How can a small helical protein cover an oily patch without stranding the polar groups around it? That is the problem posed by this site on ribonuclease VapC from Hyphomicrobiales, where leucines, valines and phenylalanines lie among charged side chains and loop backbone. Burying hydrocarbon is generally favorable, but a polar group taken out of water needs a new partner.

The target sequence is: MIGVDTNVLVRFLVEDDPKQNALARDFFSERSAEDPAFVSAIVLAETVWVLRRNLKLPLATVCDLIQNLVAADRLVVEFTEELDALLSQNTPQSDIADYLIAWSAKRAGCKAAVTFDRTSAEAIPGMELLA

The starting design, a 64-residue minibinder, is: MSEPEILLRVAELVLHRKSIEGYERLIKMIKKIAEEHPEYRKKAEELEKKAKEALEKFKKRAAQ

Predicted starting complex, target first:
Amino acid sequence: MIGVDTNVLVRFLVEDDPKQNALARDFFSERSAEDPAFVSAIVLAETVWVLRRNLKLPLATVCDLIQNLVAADRLVVEFTEELDALLSQNTPQSDIADYLIAWSAKRAGCKAAVTFDRTSAEAIPGMELLA
Amino acid sequence: MSEPEILLRVAELVLHRKSIEGYERLIKMIKKIAEEHPEYRKKAEELEKKAKEALEKFKKRAAQ
Repeated sequence: MIGVDTNVLVRFLVEDDPKQNALARDFFSERSAEDPAFVSAIVLAETVWVLRRNLKLPLATVCDLIQNLVAADRLVVEFTEELDALLSQNTPQSDIADYLIAWSAKRAGCKAAVTFDRTSAEAIPGMELLA
Repeated sequence: MSEPEILLRVAELVLHRKSIEGYERLIKMIKKIAEEHPEYRKKAEELEKKAKEALEKFKKRAAQ
């Protein structure tokens, strides 16, 4: 299993650099369920930021994209079970990165994750408003 | 880059799925792109064919 950084994934999806795109395509073509690519929570959060901020994709579109990444047999996405549960319902009202932060804190044994974002504190189990 | 082009590149990346439901969801997404974006219809139809072929192979392996 081989981890990818954000640029490897982004160059495959969106970059017009033919050389890096070809290298990323070759890398992913060699991945399989037996030797998958690992997409960490950090890589996922950065990819979402690129798609949402730089490319202006709607949130619903980015959520559909993540749902498809999670379901691919050649990929292992960190927090797959949590993402699948979250995204199988309605489009989440808070940023995906804030969910990843809360899940990372819970896995580390934290009592809570604190935030200044009222929406995240209200929407995300384990997040609390820092007031 | 446009939203349909990015989604078709995602479809290439995720072509092989973990379940029959996964393949059906992917095929539905590809069909929607073909219907809403005629300029990508040929690319979408080619990917749909590949996804259906992959689904049939997946069903055969699951039956063993």

All structures here are computed, and every effect on binding is an estimate that no experiment has tested. Each trial edits the current lead, initially the starting design, and is judged against it.

What happens when we change binder Val14 to Asn, in the first helix?

Prediction: The effect is strongly negative, and the starting design remains the current lead. Valine rests against target Asn68, Leu69 and Ala72, whereas asparagine keeps only Ala72. Next door, binder Leu13 loses target Phe28. The two side chains are similar in size, so the likely problem is a polar amide in a largely nonpolar spot.

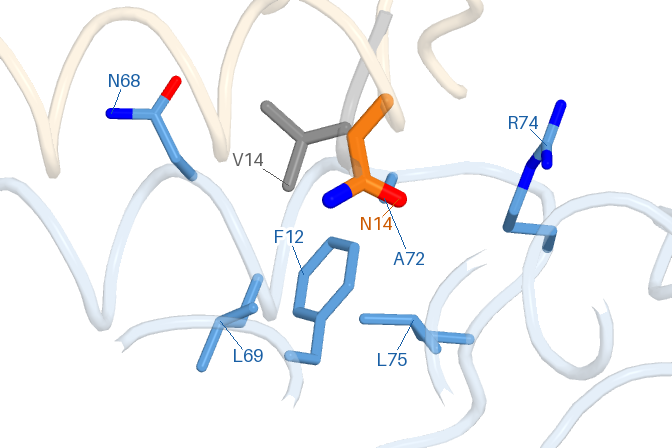
Binder Val14 to Asn, with the old side chain gray, the new one orange, and target residues including Asn68, Leu69 and Ala72 blue. These views use one predicted model apiece and draw its polar contacts as dashes; some don't hold up in repeat predictions, and the text doesn't count them.

How does the design respond to Ile6 to His, earlier in the same helix?

Prediction: This edit has a negative effect, so Ile6 stays. Histidine gives up isoleucine's contact with target Leu57, instead touching target Val14 and Leu55 and hydrogen bonding to the backbone of target Leu13. That bond may not repay the cost of placing a polar ring among oily groups.

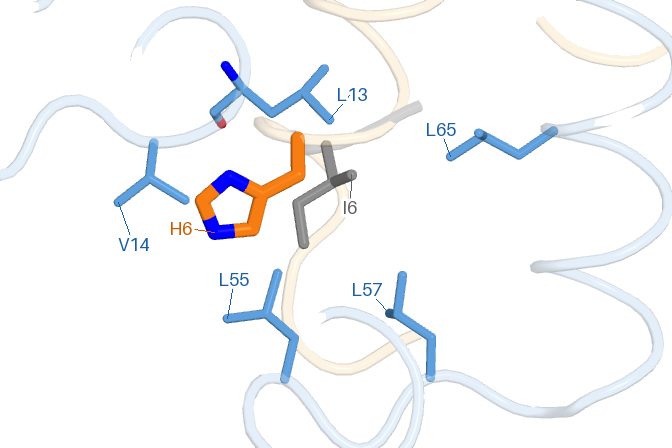
Binder Ile6 to His, with target Leu13, Val14, Leu55 and Leu57.

What about Val10 to Leu, in the middle of the binder's first helix?

Prediction: The effect is positive, and this variant becomes the current lead. Valine touches only target Leu65, while leucine also reaches target Leu13, Asn68 and Leu69. Although binder Ile6 loses target Leu57, the longer side chain probably fills hydrophobic space that valine leaves open.

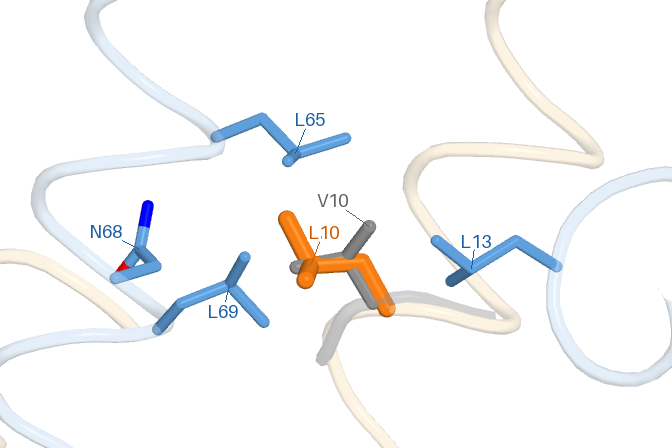
Binder Val10 to Leu, with target Leu13, Leu65, Asn68 and Leu69.

What follows from Leu7 to Lys, one turn back along that helix?

Prediction: The effect is about neutral, and the edit is not kept. Leucine lies against target Thr61, whereas lysine only grazes target Thr61 and Leu65. Binder Glu3 loses its hydrogen bond to that threonine, while binder His16 gains one to target Arg74. These changes may offset each other, or position 7 may simply contribute little.

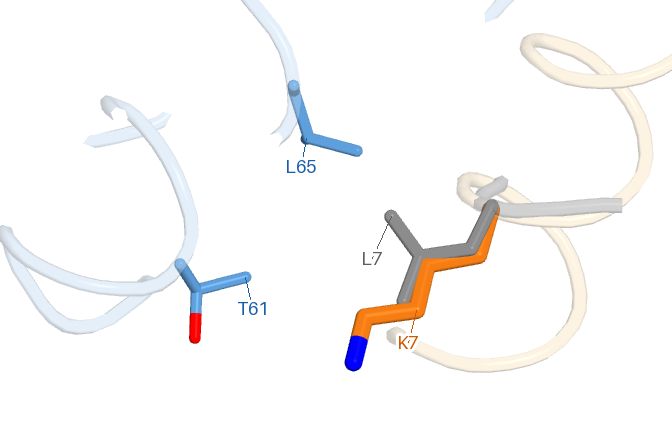
Binder Leu7 to Lys, beside target Thr61 and Leu65.

What does Arg17 to Tyr do in the loop after the binder's first helix?

Prediction: A large negative effect leaves the current lead in place. Like arginine, tyrosine touches target Asn68 and Ala71 and hydrogen bonds to Asn68, but it lacks arginine's additional bond to that residue's backbone. So modest a difference hardly explains the outcome. Perhaps the loop accommodates a rigid ring poorly.

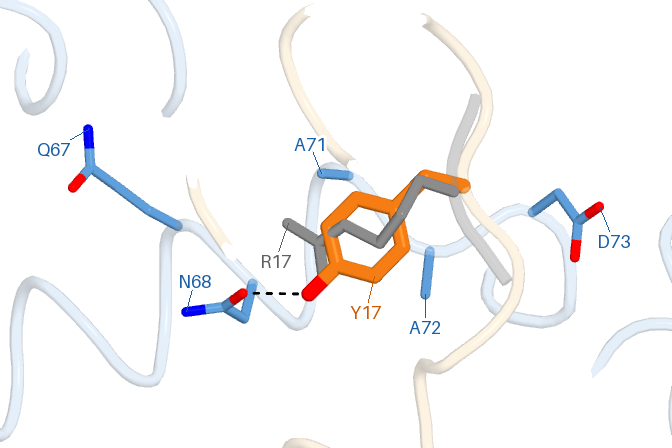
Binder Arg17 to Tyr, with target Gln67, Asn68 and Ala71.

How does Val14 to Ile fare in the binder's first helix?

Prediction: Its effect is strongly negative, and valine is retained. Both residues meet target Asn68, Leu69 and Ala72, so the added carbon finds no new partner. Crowding is a plausible cause, though the contacts do not establish it. Together with the asparagine trial, this suggests a position sensitive to both size and polarity.

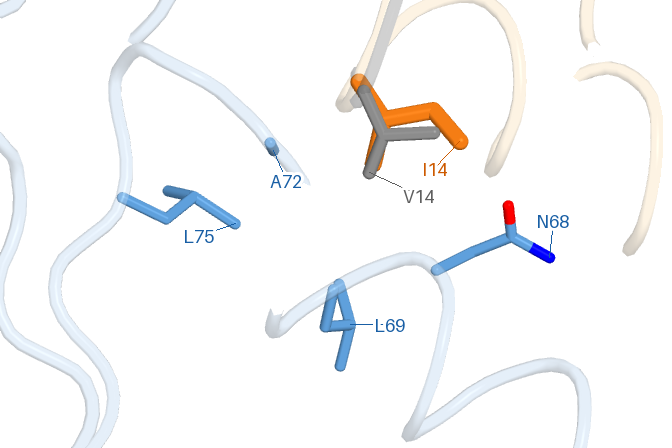
Binder Val14 to Ile, with target Asn68, Leu69, Ala72 and Leu75.

What should we expect from Leu26 to Asp, in the binder's second helix?

Prediction: The effect is strongly negative, and the edit is dropped. Leucine only brushes target Asn68, yet with aspartate the binder cannot be placed reliably on the target. Leu26 may support the binder's own fold, a job poorly suited to a short, charged residue with little tendency to form helices.

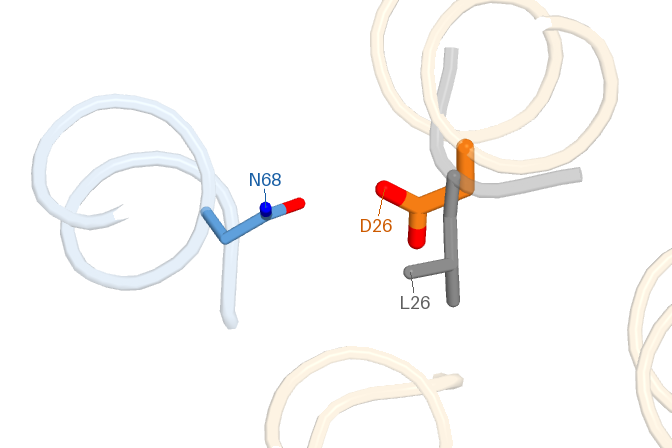
Binder Leu26 to Asp, with target Asn68.

What if the binder takes Met1 to Leu, Glu3 to Arg, Arg17 to Asp and Leu26 to Val together?

Prediction: The combined effect is strongly negative, and none is carried forward. In the current lead, Met1 touches target Val14 and Asp16, while Glu3 touches target Leu57 and hydrogen bonds to target Thr61. Binder Arg17 and, faintly, Leu26 meet target Asn68. The variant's position on the target is too uncertain for new contacts to be read, and no single edit can be blamed.

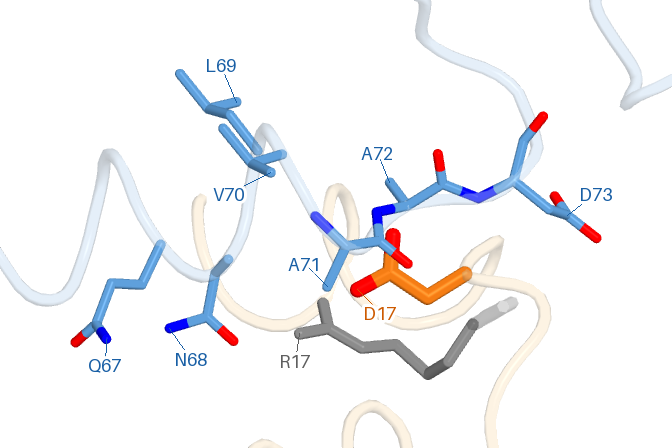
Binder Arg17 to Asp, with the variant overlaid on the earlier design's pose beside target Gln67 through Asp73.

What comes of Arg9 to Met, in the binder's first helix?

Prediction: There is essentially no change, so Arg9 stays. Both side chains lie against target Phe12 and Leu13. Methionine replaces a hydrogen bond to the backbone of target Glu15 with simple packing on that residue, and removes a positive charge near target Arg25. The lost bond and the relieved repulsion may roughly cancel.

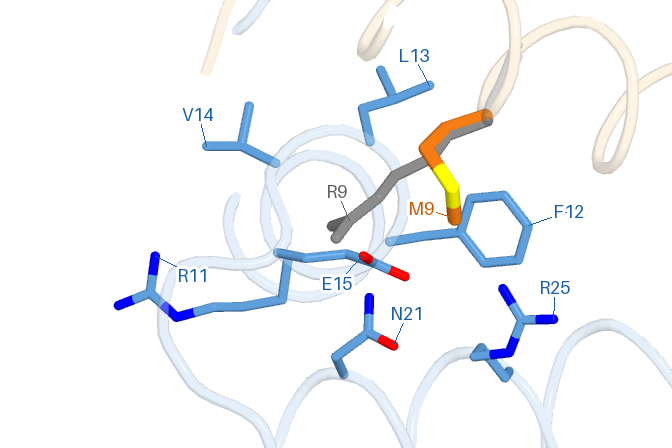
Binder Arg9 to Met, with target Phe12, Leu13, Glu15 and Arg25.

And how does Leu10 to Phe fare at the neighboring binder position?

Prediction: Here the effect is strongly negative, and leucine remains. Phenylalanine keeps target Leu13, Leu65 and Leu69 but loses Asn68. Farther along the helix, binder Glu3 loses its packing and hydrogen bond with target Thr61, and binder Ile6 loses target Val14. The broad ring may force the helix to sit differently.

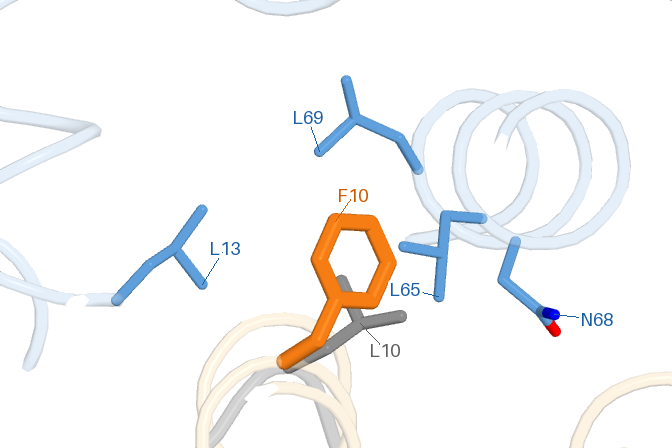
Binder Leu10 to Phe, with target Leu13, Leu65, Asn68 and Leu69.

What happens with Arg17 to Ala, in the binder's loop?

Prediction: A positive effect makes this the current lead, now carrying Leu10 and Ala17. Arginine's hydrogen bonds to target Asn68 disappear, and alanine merely skims target Ala71, Ala72 and Asp73. However, binder Lys18 gains a hydrogen bond to the backbone of target Leu75, and binder Arg25 meets target Asn68, which binder Leu10 no longer touches. A small residue may let its neighbors settle more favorably.

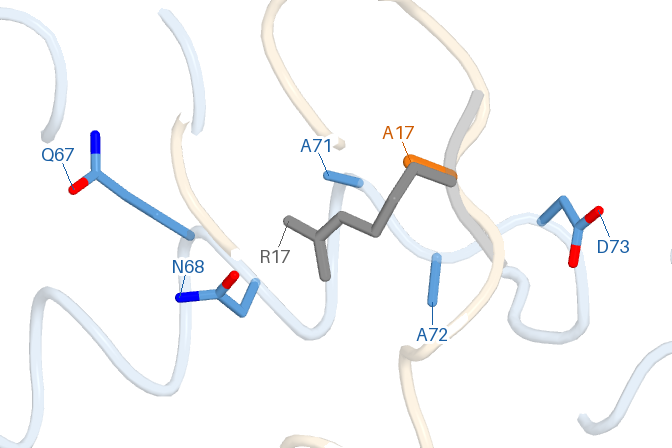
Binder Arg17 to Ala, with target Asn68, Ala71, Ala72 and Asp73.

How does Ala62 to Ile, in the binder's third helix, affect the design?

Prediction: The effect is roughly neutral, and alanine is kept. Neither residue makes lasting contact with the target, which probably explains the indifference. Binder Leu13 loses its contact with target Leu75, without an evident net cost.

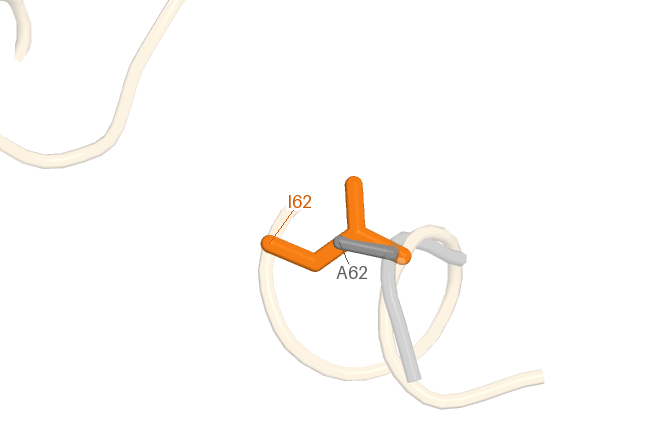
Binder Ala62 to Ile, with no target residue near enough to draw.

What results from Lys28 to Arg and Ile30 to Leu in the binder's second helix, together with Lys42 to Glu and Lys50 to Met in its third?

Prediction: Together their effect is positive, and all four join the current lead. None of these positions touches the target steadily, before or after, so the contacts do not explain the gain. A change in helix stability or overall charge is possible, but no edit can be credited individually.

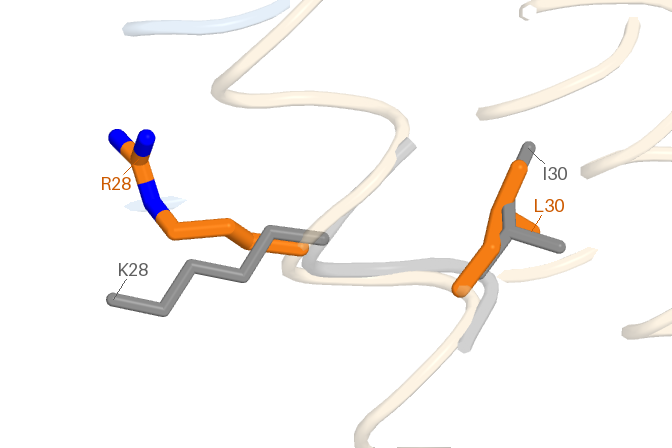
Binder Lys28 to Arg and Ile30 to Leu, with no target residue near enough to draw.

What does Ala17 to Leu do in the binder's loop?

Prediction: The effect is negative, so Ala17 stays. Leucine makes fuller contact with target Ala71 and Ala72 than alanine does. Meanwhile binder Arg25 loses target Asn68, and binder Leu10 trades target Leu13 for Asn68. With arginine and tyrosine also faring less well than alanine, bulk here seems to cost more than its contacts return.

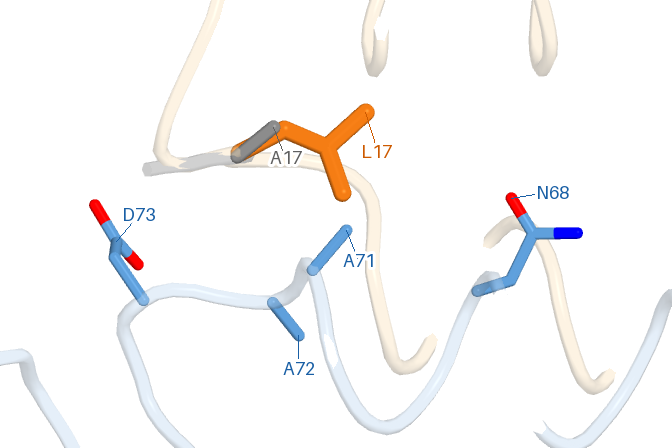
Binder Ala17 to Leu, with target Asn68, Ala71, Ala72 and Asp73.

What about Leu13 to Phe, in the binder's first helix?

Prediction: This edit has a large negative effect and is set aside. Leucine nestles against target Phe12, Phe28 and Leu75. Phenylalanine keeps the aromatic partners but exchanges Leu75 for target Arg25 and Ser29, while binder Arg9 loses its hydrogen bonds to the backbone of target Phe12 and Glu15. The ring may fit poorly, reaching toward polar residues and disturbing the helix.

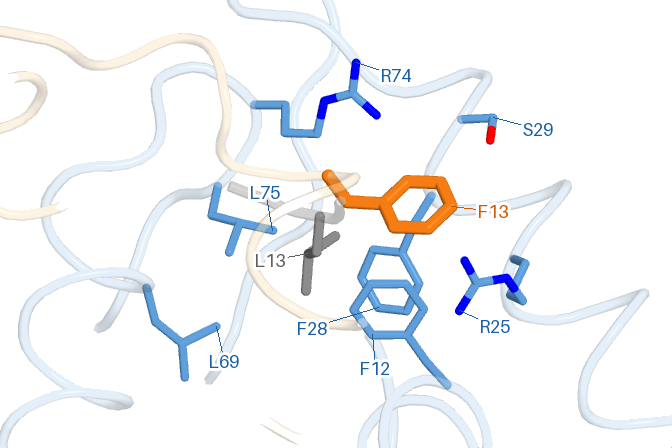
Binder Leu13 to Phe, with target Phe12, Arg25, Phe28, Ser29 and Leu75.

How does the current lead respond to Leu10 to Val, in its first helix?

Prediction: The effect is negative, and Leu10 is retained. Valine holds target Leu65 but no longer reaches target Leu13 or Leu69. This mirrors the earlier trial in the opposite direction and suggests that leucine's reach still matters after the intervening edits.

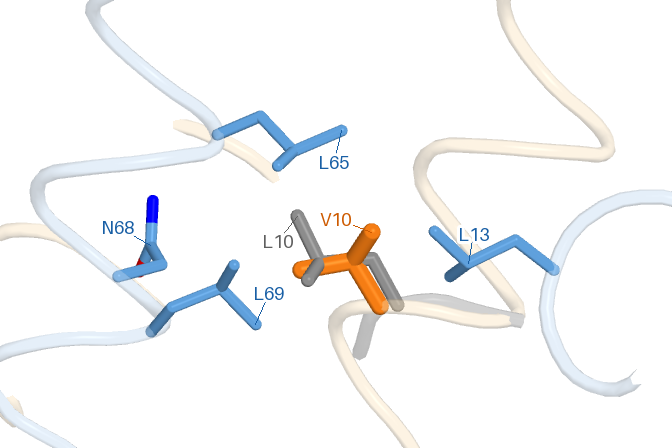
Binder Leu10 to Val, with target Leu13, Leu65, Asn68 and Leu69.

What does Leu26 to Asp do in the second helix of the current lead?

Prediction: Once again the effect is strongly negative, and leucine stays. Both residues only graze target Asn68. Elsewhere, binder Val14 loses target Leu69, binder Ile6 loses target Val14, and binder Arg9 swaps its bond to the backbone of target Glu15 for a salt bridge with that residue. Such scattered changes fit the idea that Leu26 supports the binder's shape.

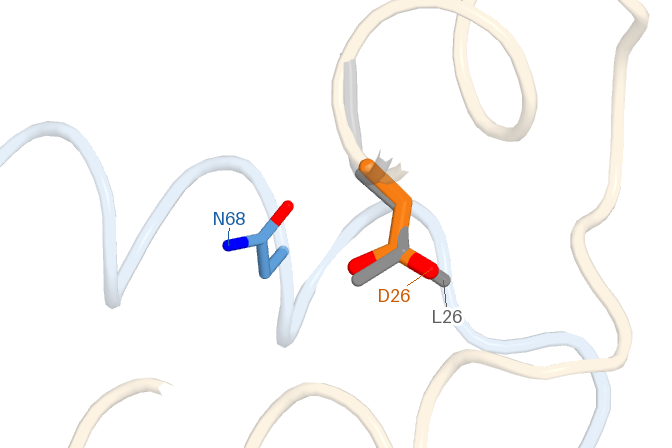
Binder Leu26 to Asp, beside target Asn68.

The best design overall carries Val10 to Leu, Arg17 to Ala, Lys28 to Arg, Ile30 to Leu, Lys42 to Glu and Lys50 to Met. Relative to the start, their predicted effect is strongly positive, and the interface is modeled with confidence.

Its sequence is: MSEPEILLRLAELVLHAKSIEGYERLIRMLKKIAEEHPEYREKAEELEKMAKEALEKFKKRAAQ

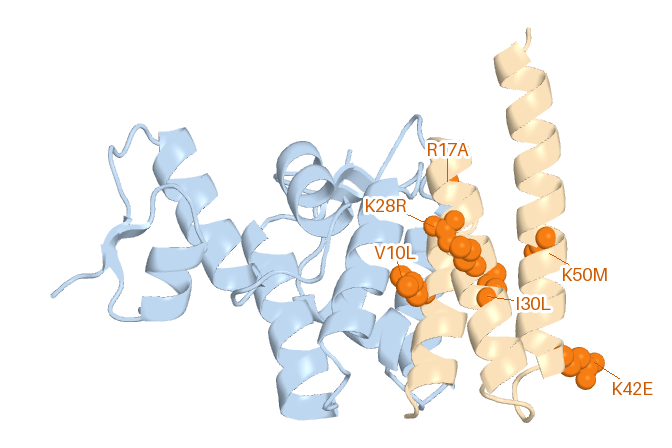
The whole final complex, with the target pale blue, the binder pale orange, and side chains that differ from the start as orange spheres.

So what does this target want from a binder? The predictions favor a first helix with closely sized aliphatic side chains. Binder Leu10 spans target Leu13, Leu65 and Leu69; binder Leu13 meets target Phe12, Phe28 and Leu75; and binder Val14 fits against target Asn68, Leu69 and Ala72. They disfavor phenylalanine at 10 or 13, valine at 10, and isoleucine or asparagine at 14. Nearby, isoleucine is preferred to histidine at 6, while lysine at 7 and methionine at 9 are tolerated.

Polar contacts surround this center in the model. Binder Glu3 hydrogen bonds to target Thr61, binder Glu12 pairs with target Arg25, and binder His16 and Lys18 bond to target backbone between Val70 and Leu75, although no trial isolates their worth. Beside these, the predictions favor a small alanine at binder position 17 and a hydrophobic leucine over aspartate at 26. Above all, they argue against adding bulk at this interface merely to gain contacts, since a side chain's own gain can come at its neighbors' expense.